# Design review of a minibinder against a fungal deaminase domain

The target was a fungal CMP/dCMP-type deaminase domain-containing protein: MFGDSTTHLHHLRRALDEARKSPPTATAFCVGAVIISPVGKIISTGYTGELPGNTHAEQCAFEKLAPELPPLGSILYTTMEPCSFRLSGNKPCVDRILDLGEGRIKTVVVGVKEPGDFVEENTGEGKLRKNGIEYVYVPGLEKDILEVAKSGHPKETGEKATV

The starting binder had 70 residues and three helices: NYSMAEERRLFNELVAEFLEAIKDDLGNPDKALEKLFRVAKRFGKRKGLSKKVARMILKRLLNFFYKYMN

Folding the sequences together gives this model.
Amino acid sequence: MFGDSTTHLHHLRRALDEARKSPPTATAFCVGAVIISPVGKIISTGYTGELPGNTHAEQCAFEKLAPELPPLGSILYTTMEPCSFRLSGNKPCVDRILDLGEGRIKTVVVGVKEPGDFVEENTGEGKLRKNGIEYVYVPGLEKDILEVAKSGHPKETGEKATV
Amino acid sequence: NYSMAEERRLFNELVAEFLEAIKDDLGNPDKALEKLFRVAKRFGKRKGLSKKVARMILKRLLNFFYKYMN
């Protein structure tokens, strides 16, 4: 693991602050992302929906930096795991990370690790690791991250919605 | 009660039904979410699921929706 947990928590709090900027909706998570250079500089930030076109936080961070690429060895902090599949057909953020080129994103640090689902248990993490990218879960902010992420979602279902 | 393996198989079946129901709504997340609740309710009734198991698979389907729909 690169960097200590205190450093990672610091930058995850910055990502959480970005997530708070995302307008809540009933259908999307509010997510935040920050790209940090190997020397600790903020390279870019993003939050869900910051740019037009149904954009994810990581996507916004990369697009705002374009045509520049993150310095070699940069670390991507994101409040929630980057997607490896999108039903919309839009390019998943895992593929965007990989398409930056070898060594650009050295490590992906996430603040919430979701349980595996039936379709692709840890496929995004697996794909990143297979391509030499370190994947790090840093606990401590889950409650705050999830509260922000779900702020626009319908209240948990009652009898009428689940039975 | 169901084992973890049985719950996963049950959930995979539910996801398949959901995806079929929303195949024409992939650009309309509000409508897809509405159909999610209807599909999950119908599925739980058809399979005779306990309230506990029905809530569990609904929660997993919602997590799937929020992760992949957008």
């Amino acid at each position: 693991m690169f960097g200590d947990s205190t450093t990672h928590l610091h930058h995850l709090r910055r990502a959480l602050d970005e997530a708070r900027k995302s307008p809540p909706t009933a259908t999307a998570f509010c997510v935040g992302a920050v790209i940090i250079s190997p020397v600790g500089k903020i390279i870019s930030t993003g939050y869900t929906g910051e740019l037009p076109g149904n954009t994810h936080a990581e996507q916004c961070a990369f697009e705002k930096l374009a045509p520049e690429l993150p310095p070699l060895g940069s670390i991507l902090y994101t409040t929630m795991e980057p997607c490896s599949f999108r039903l919309s057909g839009n390019k998943p953020c895992v593929d965007r990370i990989l398409d930056l080129g070898e060594g650009r994103i050295k490590t992906v640090v996430v603040g919430v690790k979701e349980p595996g689902d039936f379709v692709e248990e840890n496929t995004g993490e697996g794909k990143l690791r297979k391509n030499g990218i370190e994947y790090v879960y840093v606990p401590g902010l889950e409650k705050d991250i999830l509260e922000v992420a779900k702020s626009g979602h319908p209240k948990e279902t009652g009898e009428k919605a689940t039975v | 009660n169901y084992s973890m393996a049985e719950e996963r198989r049950l959930f995979n079946e539910l996801v398949a039904e959901f995806l079929e129901a929303i195949k024409d709504d992939l650009g309309n997340p509000d409508k897809a979410l509405e159909k999610l609740f209807r599909v999950a309710k119908r599925f739980g009734k058809r399979k005779g699921l306990s309230k506990k198991v029905a809530r569990m698979i609904l929660k997993r389907l919602l997590n799937f929706f929020y992760k992949y729909m957008n």

The site was built from target loops. The binder's third helix and tail lay against target Thr27, Phe29, Asn54, His56 and the stretch from Phe85 to Leu87, while its first helix reached target Leu87 and Phe118. Every structure and outcome here was computed, and none was confirmed by experiment. Each design was compared with its parent sequence, the best one up to that point.

## The first and third helices

V15I changed a first-helix valine that had no steady contact with the target. Predicted binding remained comparable, and the parent sequence stayed. Isoleucine did not engage the target either, and a new salt bridge between binder Lys67 and target Glu120 brought no evident benefit.

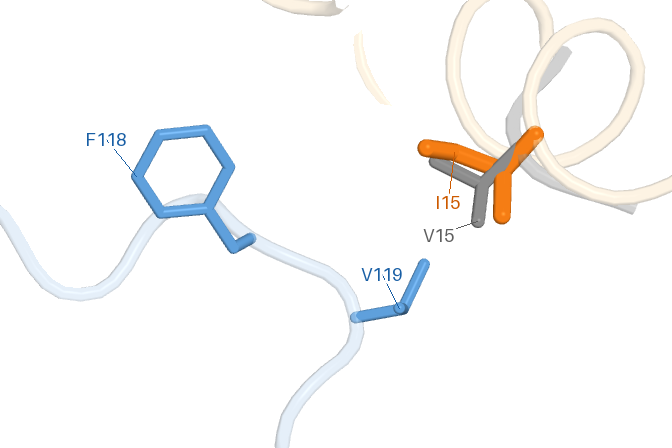
V15I near target Phe118 and Val119, with the old side chain in gray, the new one in orange and target residues in blue. Dashes in these pictures mark polar contacts in a single prediction; the text goes by what most predictions agree on, which may be fewer bonds.

N63W replaced a third-helix asparagine that also lacked a steady partner. The complex was predicted to be more stable, and this design became the parent sequence. The binder shifted, and its Trp63 lay against target Phe29, Met80, Val112, Glu114, Pro115 and Leu146. The broad indole probably filled a largely nonpolar pocket that asparagine had left empty. Binder Arg60 also reached target Phe118, and binder Tyr66 met target Ala28.

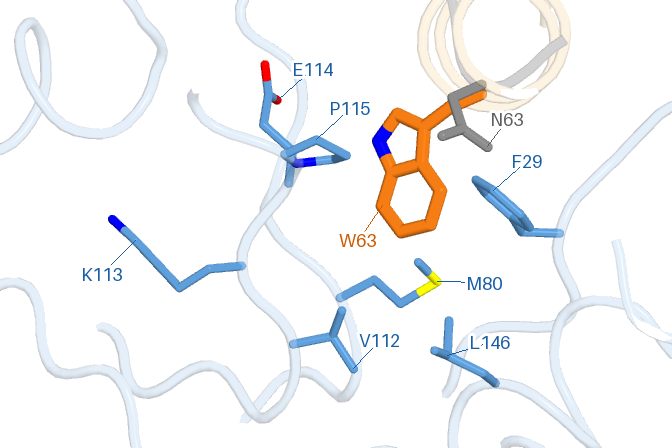
N63W among target Phe29, Met80, Val112, Glu114, Pro115 and Leu146.

P29Q+W63F changed that tryptophan along with a second-helix proline resting on target Thr27. The design was predicted to underperform the parent sequence by a wide margin. Binder Gln29 still touched Thr27, but Phe63 lost target Val112, Pro115 and Leu146 while picking up Val163. The smaller ring may have underfilled the pocket, though losing the proline could also have mattered.

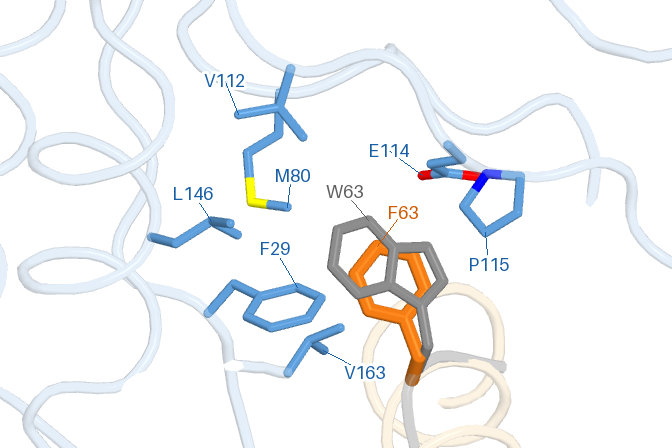
W63F with target Phe29, Met80, Val112, Pro115, Leu146 and Val163.

## Around target Leu87 and Thr27

M69L altered a tail methionine that touched target Leu87 and shared a backbone hydrogen bond with target Ser88. The change was predicted to be unfavorable and was dropped. Leucine kept the Leu87 contact but not the hydrogen bond, suggesting that its branched side chain seated the tail less well.

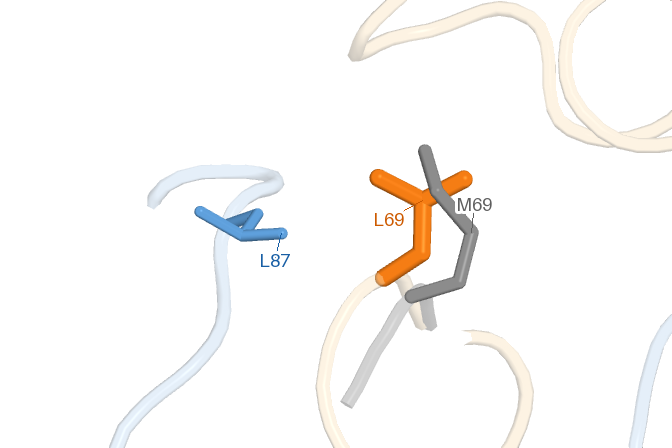
M69L beside target Leu87.

K67N+Y68E changed the end of the third helix, where Lys67 formed a salt bridge with target Glu114, and Tyr68 lay against target Phe85 and Leu87 with a backbone hydrogen bond to the latter. In predicted binding, the parent sequence held a large advantage. Those interactions gave way to Asn67 touching target Phe29 and Glu68 bonding to the backbone of target Ser84. Losing the charge pair, the aromatic ring or both could have been responsible.

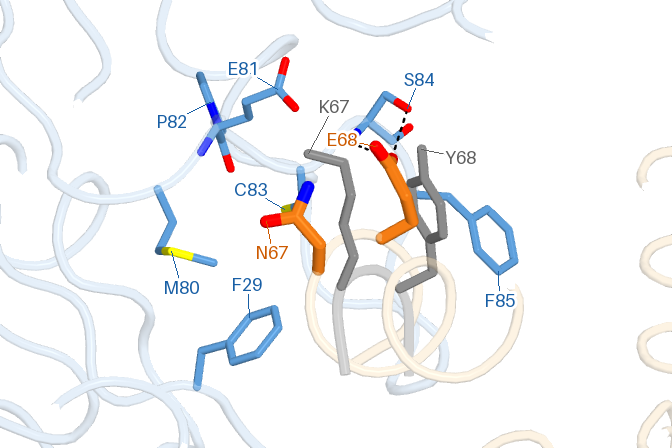
K67N+Y68E with target Phe29 and the stretch from Met80 to Phe85.

L26H replaced a binder loop leucine that only grazed target Leu87 and Ser88. Predicted binding deteriorated, so leucine stayed. Histidine found no steady partner, and binder Trp63 lost touch with target Val112. The local contacts did little to explain the result.

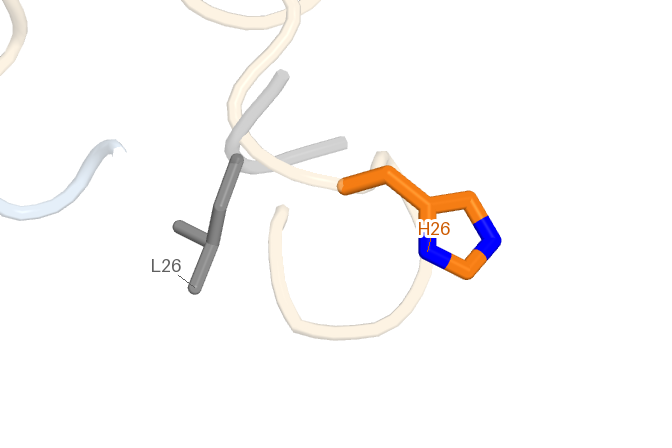
L26H, with the old binder laid onto the new pose and no target residue close enough to draw.

R8V+Y68M changed a first-helix arginine that skimmed target Phe118 and Val119, together with the tyrosine on target Phe85 and Leu87. The modelled complex was less stable, and neither change was kept. Val8 settled against Phe118, while Met68 preserved the tyrosine's partners and backbone hydrogen bond. A flexible chain may have covered them less well than a ring, but the arginine's removal was not tested separately.

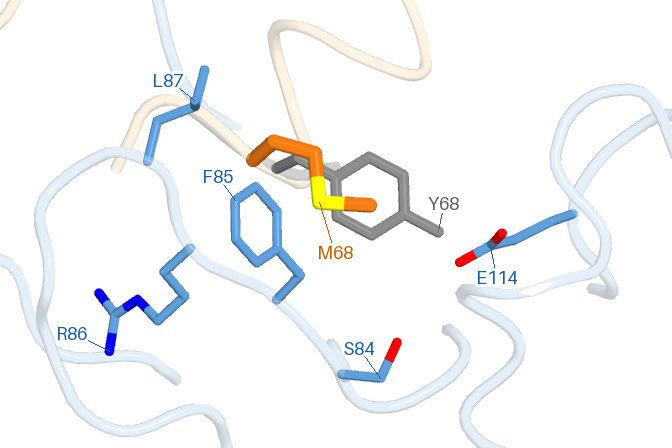
Y68M with target Ser84, Phe85, Arg86, Leu87 and Glu114.

F65R replaced a third-helix phenylalanine resting on target Thr27. This design was predicted to fall far short of the parent sequence. It could not be placed reliably on the target, so no new contacts could be read. One possibility was that a charge at this nonpolar position disturbed the binder's own packing.

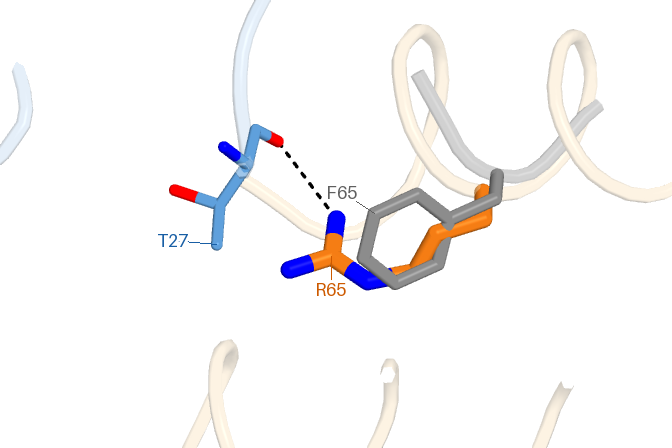
F65R near target Thr27.

## The Phe118 loop, the tail and the interface edges

M4Y changed a methionine early in the first helix that had no steady target contact. It had essentially no predicted effect and was not kept. Tyr4 reached target Phe118, but another ring against that residue apparently added little.

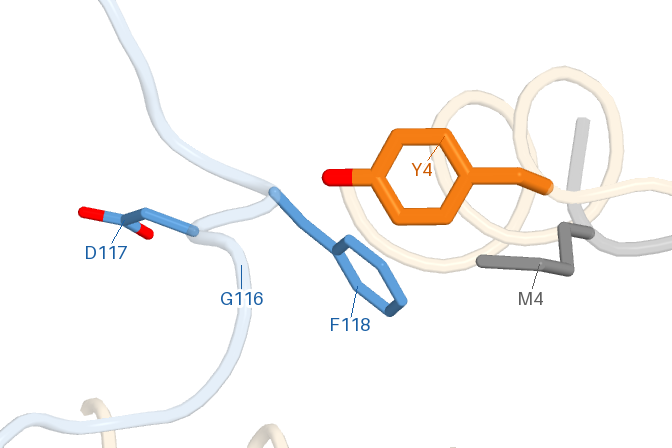
M4Y beside target Gly116, Asp117 and Phe118.

E7L+N70Q changed both ends of the binder. Glu7 had brushed target Phe118, while Asn70 hydrogen-bonded to the backbone of target Thr27 and, through its own backbone, to target His56 and Arg86. The advantage in predicted binding went to the variant, which became the parent sequence. Leu7 packed against Phe118, and Gln70 bonded to Thr27 while its backbone engaged target Asn54, Arg86 and Ser88. A few contacts lapsed, including the bond from binder Tyr66 to target Ala26. Leucine plausibly suited the aromatic surface, and the longer glutamine may have reseated the tail, but neither could be credited alone.

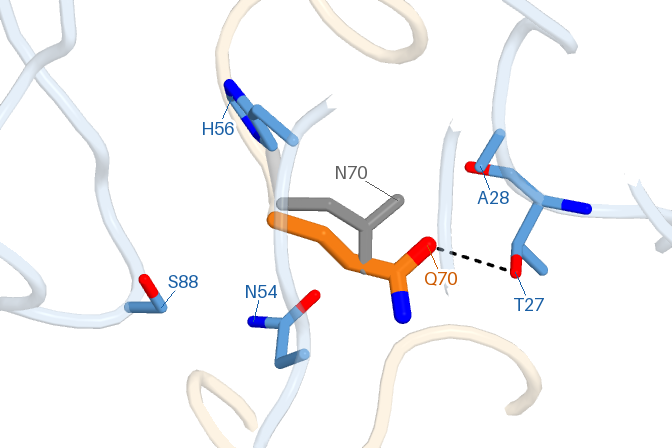
N70Q with target Thr27, Ala28, Asn54, His56 and Ser88.

L58K replaced a third-helix leucine with no lasting hold on the target. Computed binding remained comparable, and leucine was retained. Lys58 formed a salt bridge with target Glu156, and binder Arg8 and Arg60 gained hydrogen bonds to the target backbone at Asp117 and Pro115, respectively. The new charge pair may have been too exposed to water to contribute much.

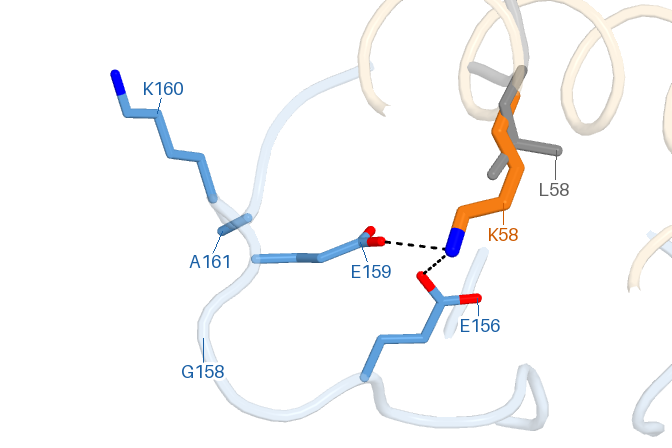
L58K near target Glu156, Gly158, Glu159, Lys160 and Ala161.

L26M returned to the loop leucine at the fringe of target Leu87 and Ser88. The complex was predicted to be about equally stable, and the parent sequence stayed. Methionine only grazed Leu87, while binder Tyr68 gained a hydrogen bond to target Glu114. Taken with L26H, this suggested that the position tolerated a flexible nonpolar chain better than a polar ring.

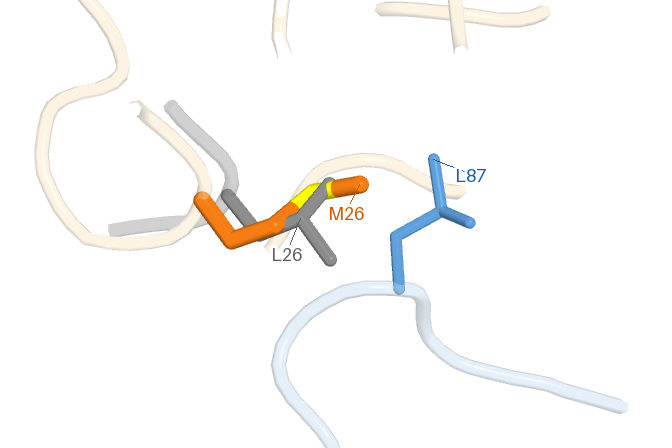
L26M beside target Leu87.

Q70F replaced the terminal glutamine that bonded to target Thr27, Asn54, Arg86 and Ser88. The design was predicted to underperform the parent sequence. Phe70 kept the backbone bonds to Asn54 and Arg86, but lost the bond to Thr27 and merely leaned on Ser88. New contacts along the third helix did not compensate, probably because this polar corner called for a side chain able to hydrogen-bond.

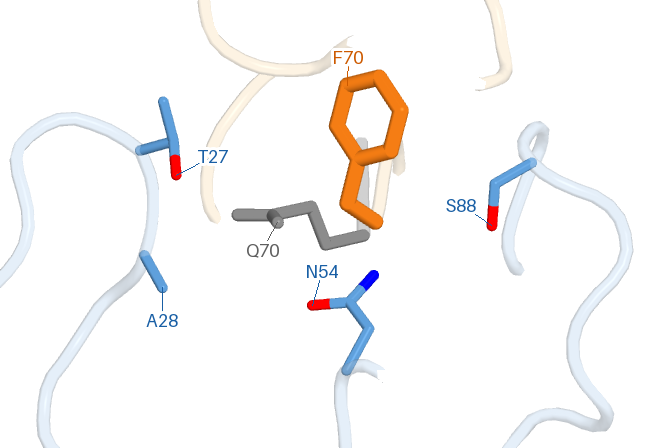
Q70F with target Thr27, Ala28, Asn54 and Ser88.

## The helix faces along target Glu81 to Leu87 and Phe118

V15K revisited the first-helix valine, which still had no steady target contact. The change was predicted to be favorable and entered the parent sequence. Lys15 lay against target Glu121 and formed a salt bridge with it, and binder Phe64 gained contacts with target Leu87 and Glu121, although binder Lys67 lost its bridge to target Glu114. Since isoleucine had made no difference here, reach and positive charge were the likely reasons.

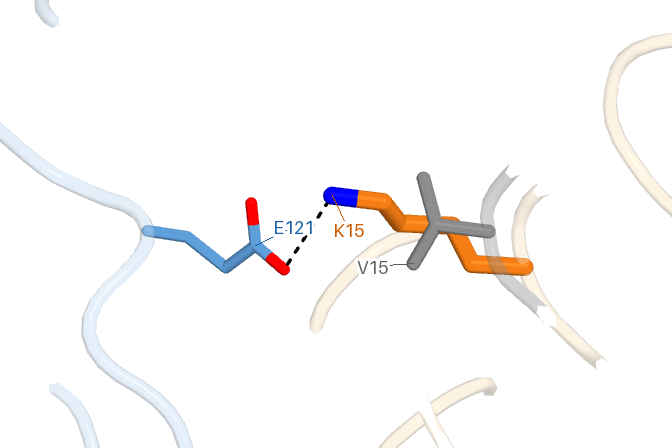
V15K beside target Glu121.

L58M+K67E changed two third-helix residues: Leu58, without a steady partner, and Lys67, which now touched target Phe29 and bonded to the backbone of target Glu81. Predicted binding favored the parent sequence. Met58 stayed unengaged, Glu67 only skimmed target Phe29 and Glu81 to Cys83, and binder Lys15 lost its salt bridge. Charge reversal near acidic target residues seemed the likelier cause, although it was not isolated.

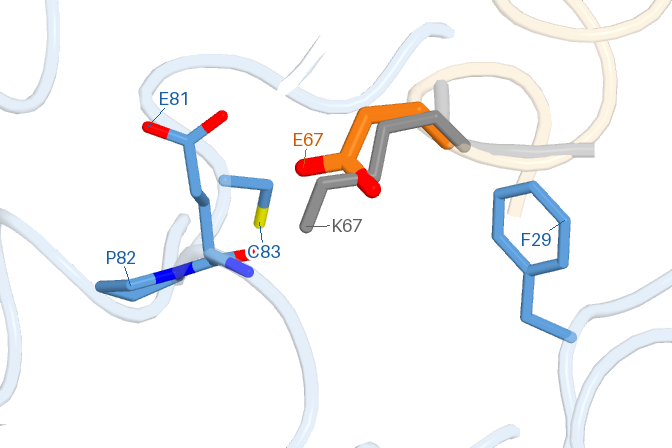
K67E with target Phe29, Glu81, Pro82 and Cys83.

Y68I replaced a tyrosine that by now touched target Cys83, Phe85 and Glu121 and hydrogen-bonded to target Glu114 and the Leu87 backbone. Predicted binding deteriorated sharply, so tyrosine stayed. Ile68 kept the backbone bond and lay against Phe85 and Leu87, but lost the other partners. Binder Lys15 also lost its salt bridge, and binder Phe64 left target Phe85 and Leu87. The long, hydroxyl-tipped ring probably organized this whole patch, consistent with the setbacks in both earlier designs that removed it.

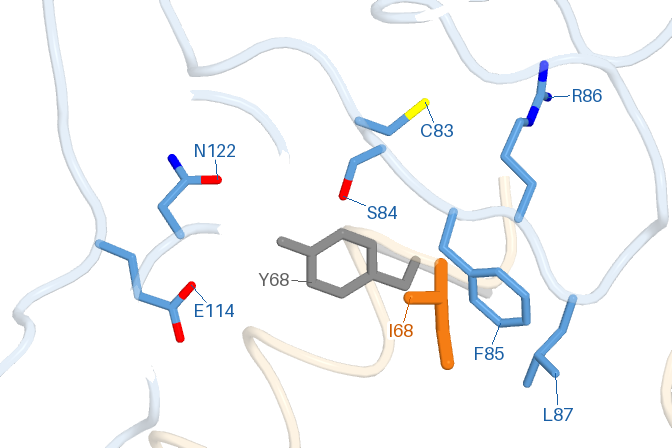
Y68I with target Cys83 to Leu87, Glu114 and Asn122.

L7M changed the first-helix leucine lying on target Phe118. The modelled complex was about as stable as before, and leucine was kept. Met7 covered the same ring, suggesting that either nonpolar chain would serve. Binder Phe64 parted from target Glu121, and binder Lys67 from target Phe29, at no evident cost.

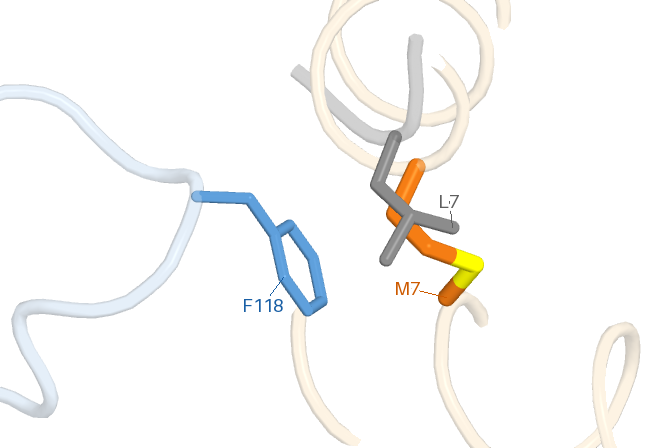
L7M beside target Phe118.

## The interface as a whole

The best design carried E7L+V15K+N63W+N70Q. It was predicted to bind far better than the starting binder, with a confidently modelled interface.

Its sequence was: NYSMAELRRLFNELKAEFLEAIKDDLGNPDKALEKLFRVAKRFGKRKGLSKKVARMILKRLLWFFYKYMQ

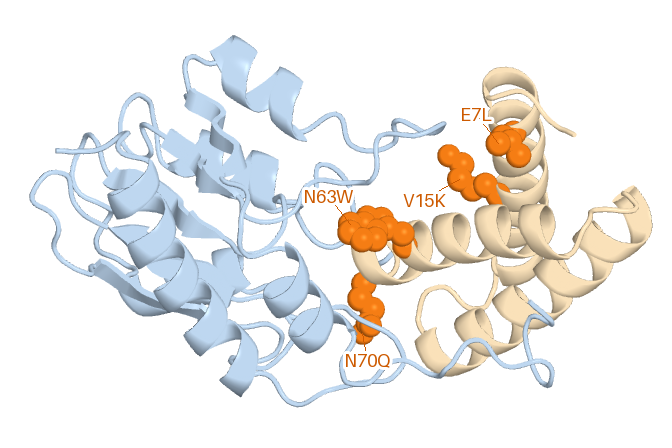
The whole final complex, with the target in pale blue, the binder in pale orange and the side chains that differ from the start as orange spheres.

The predictions favored two large aromatics on the binder's third helix: tryptophan at 63 for the pocket around target Met80, Val112 and Leu146, and tyrosine at 68 for target Phe85 and Glu114. On the first helix, they favored lysine at 15 opposite target Glu121 and accepted leucine or methionine at 7 against target Phe118. The tail fared best with methionine at 69 and a hydrogen-bonding residue such as glutamine at 70. Lysine at 67 also seemed worth keeping, though it was only altered alongside other changes.

Added contacts from binder positions 4 and 58 brought no predicted gain. The single changes to avoid were arginine for Phe65, isoleucine at 68, histidine at 26, leucine at 69 and phenylalanine at 70. With less certainty, the predictions also argued against a smaller ring at 63 and an acidic side chain at 67 or 68.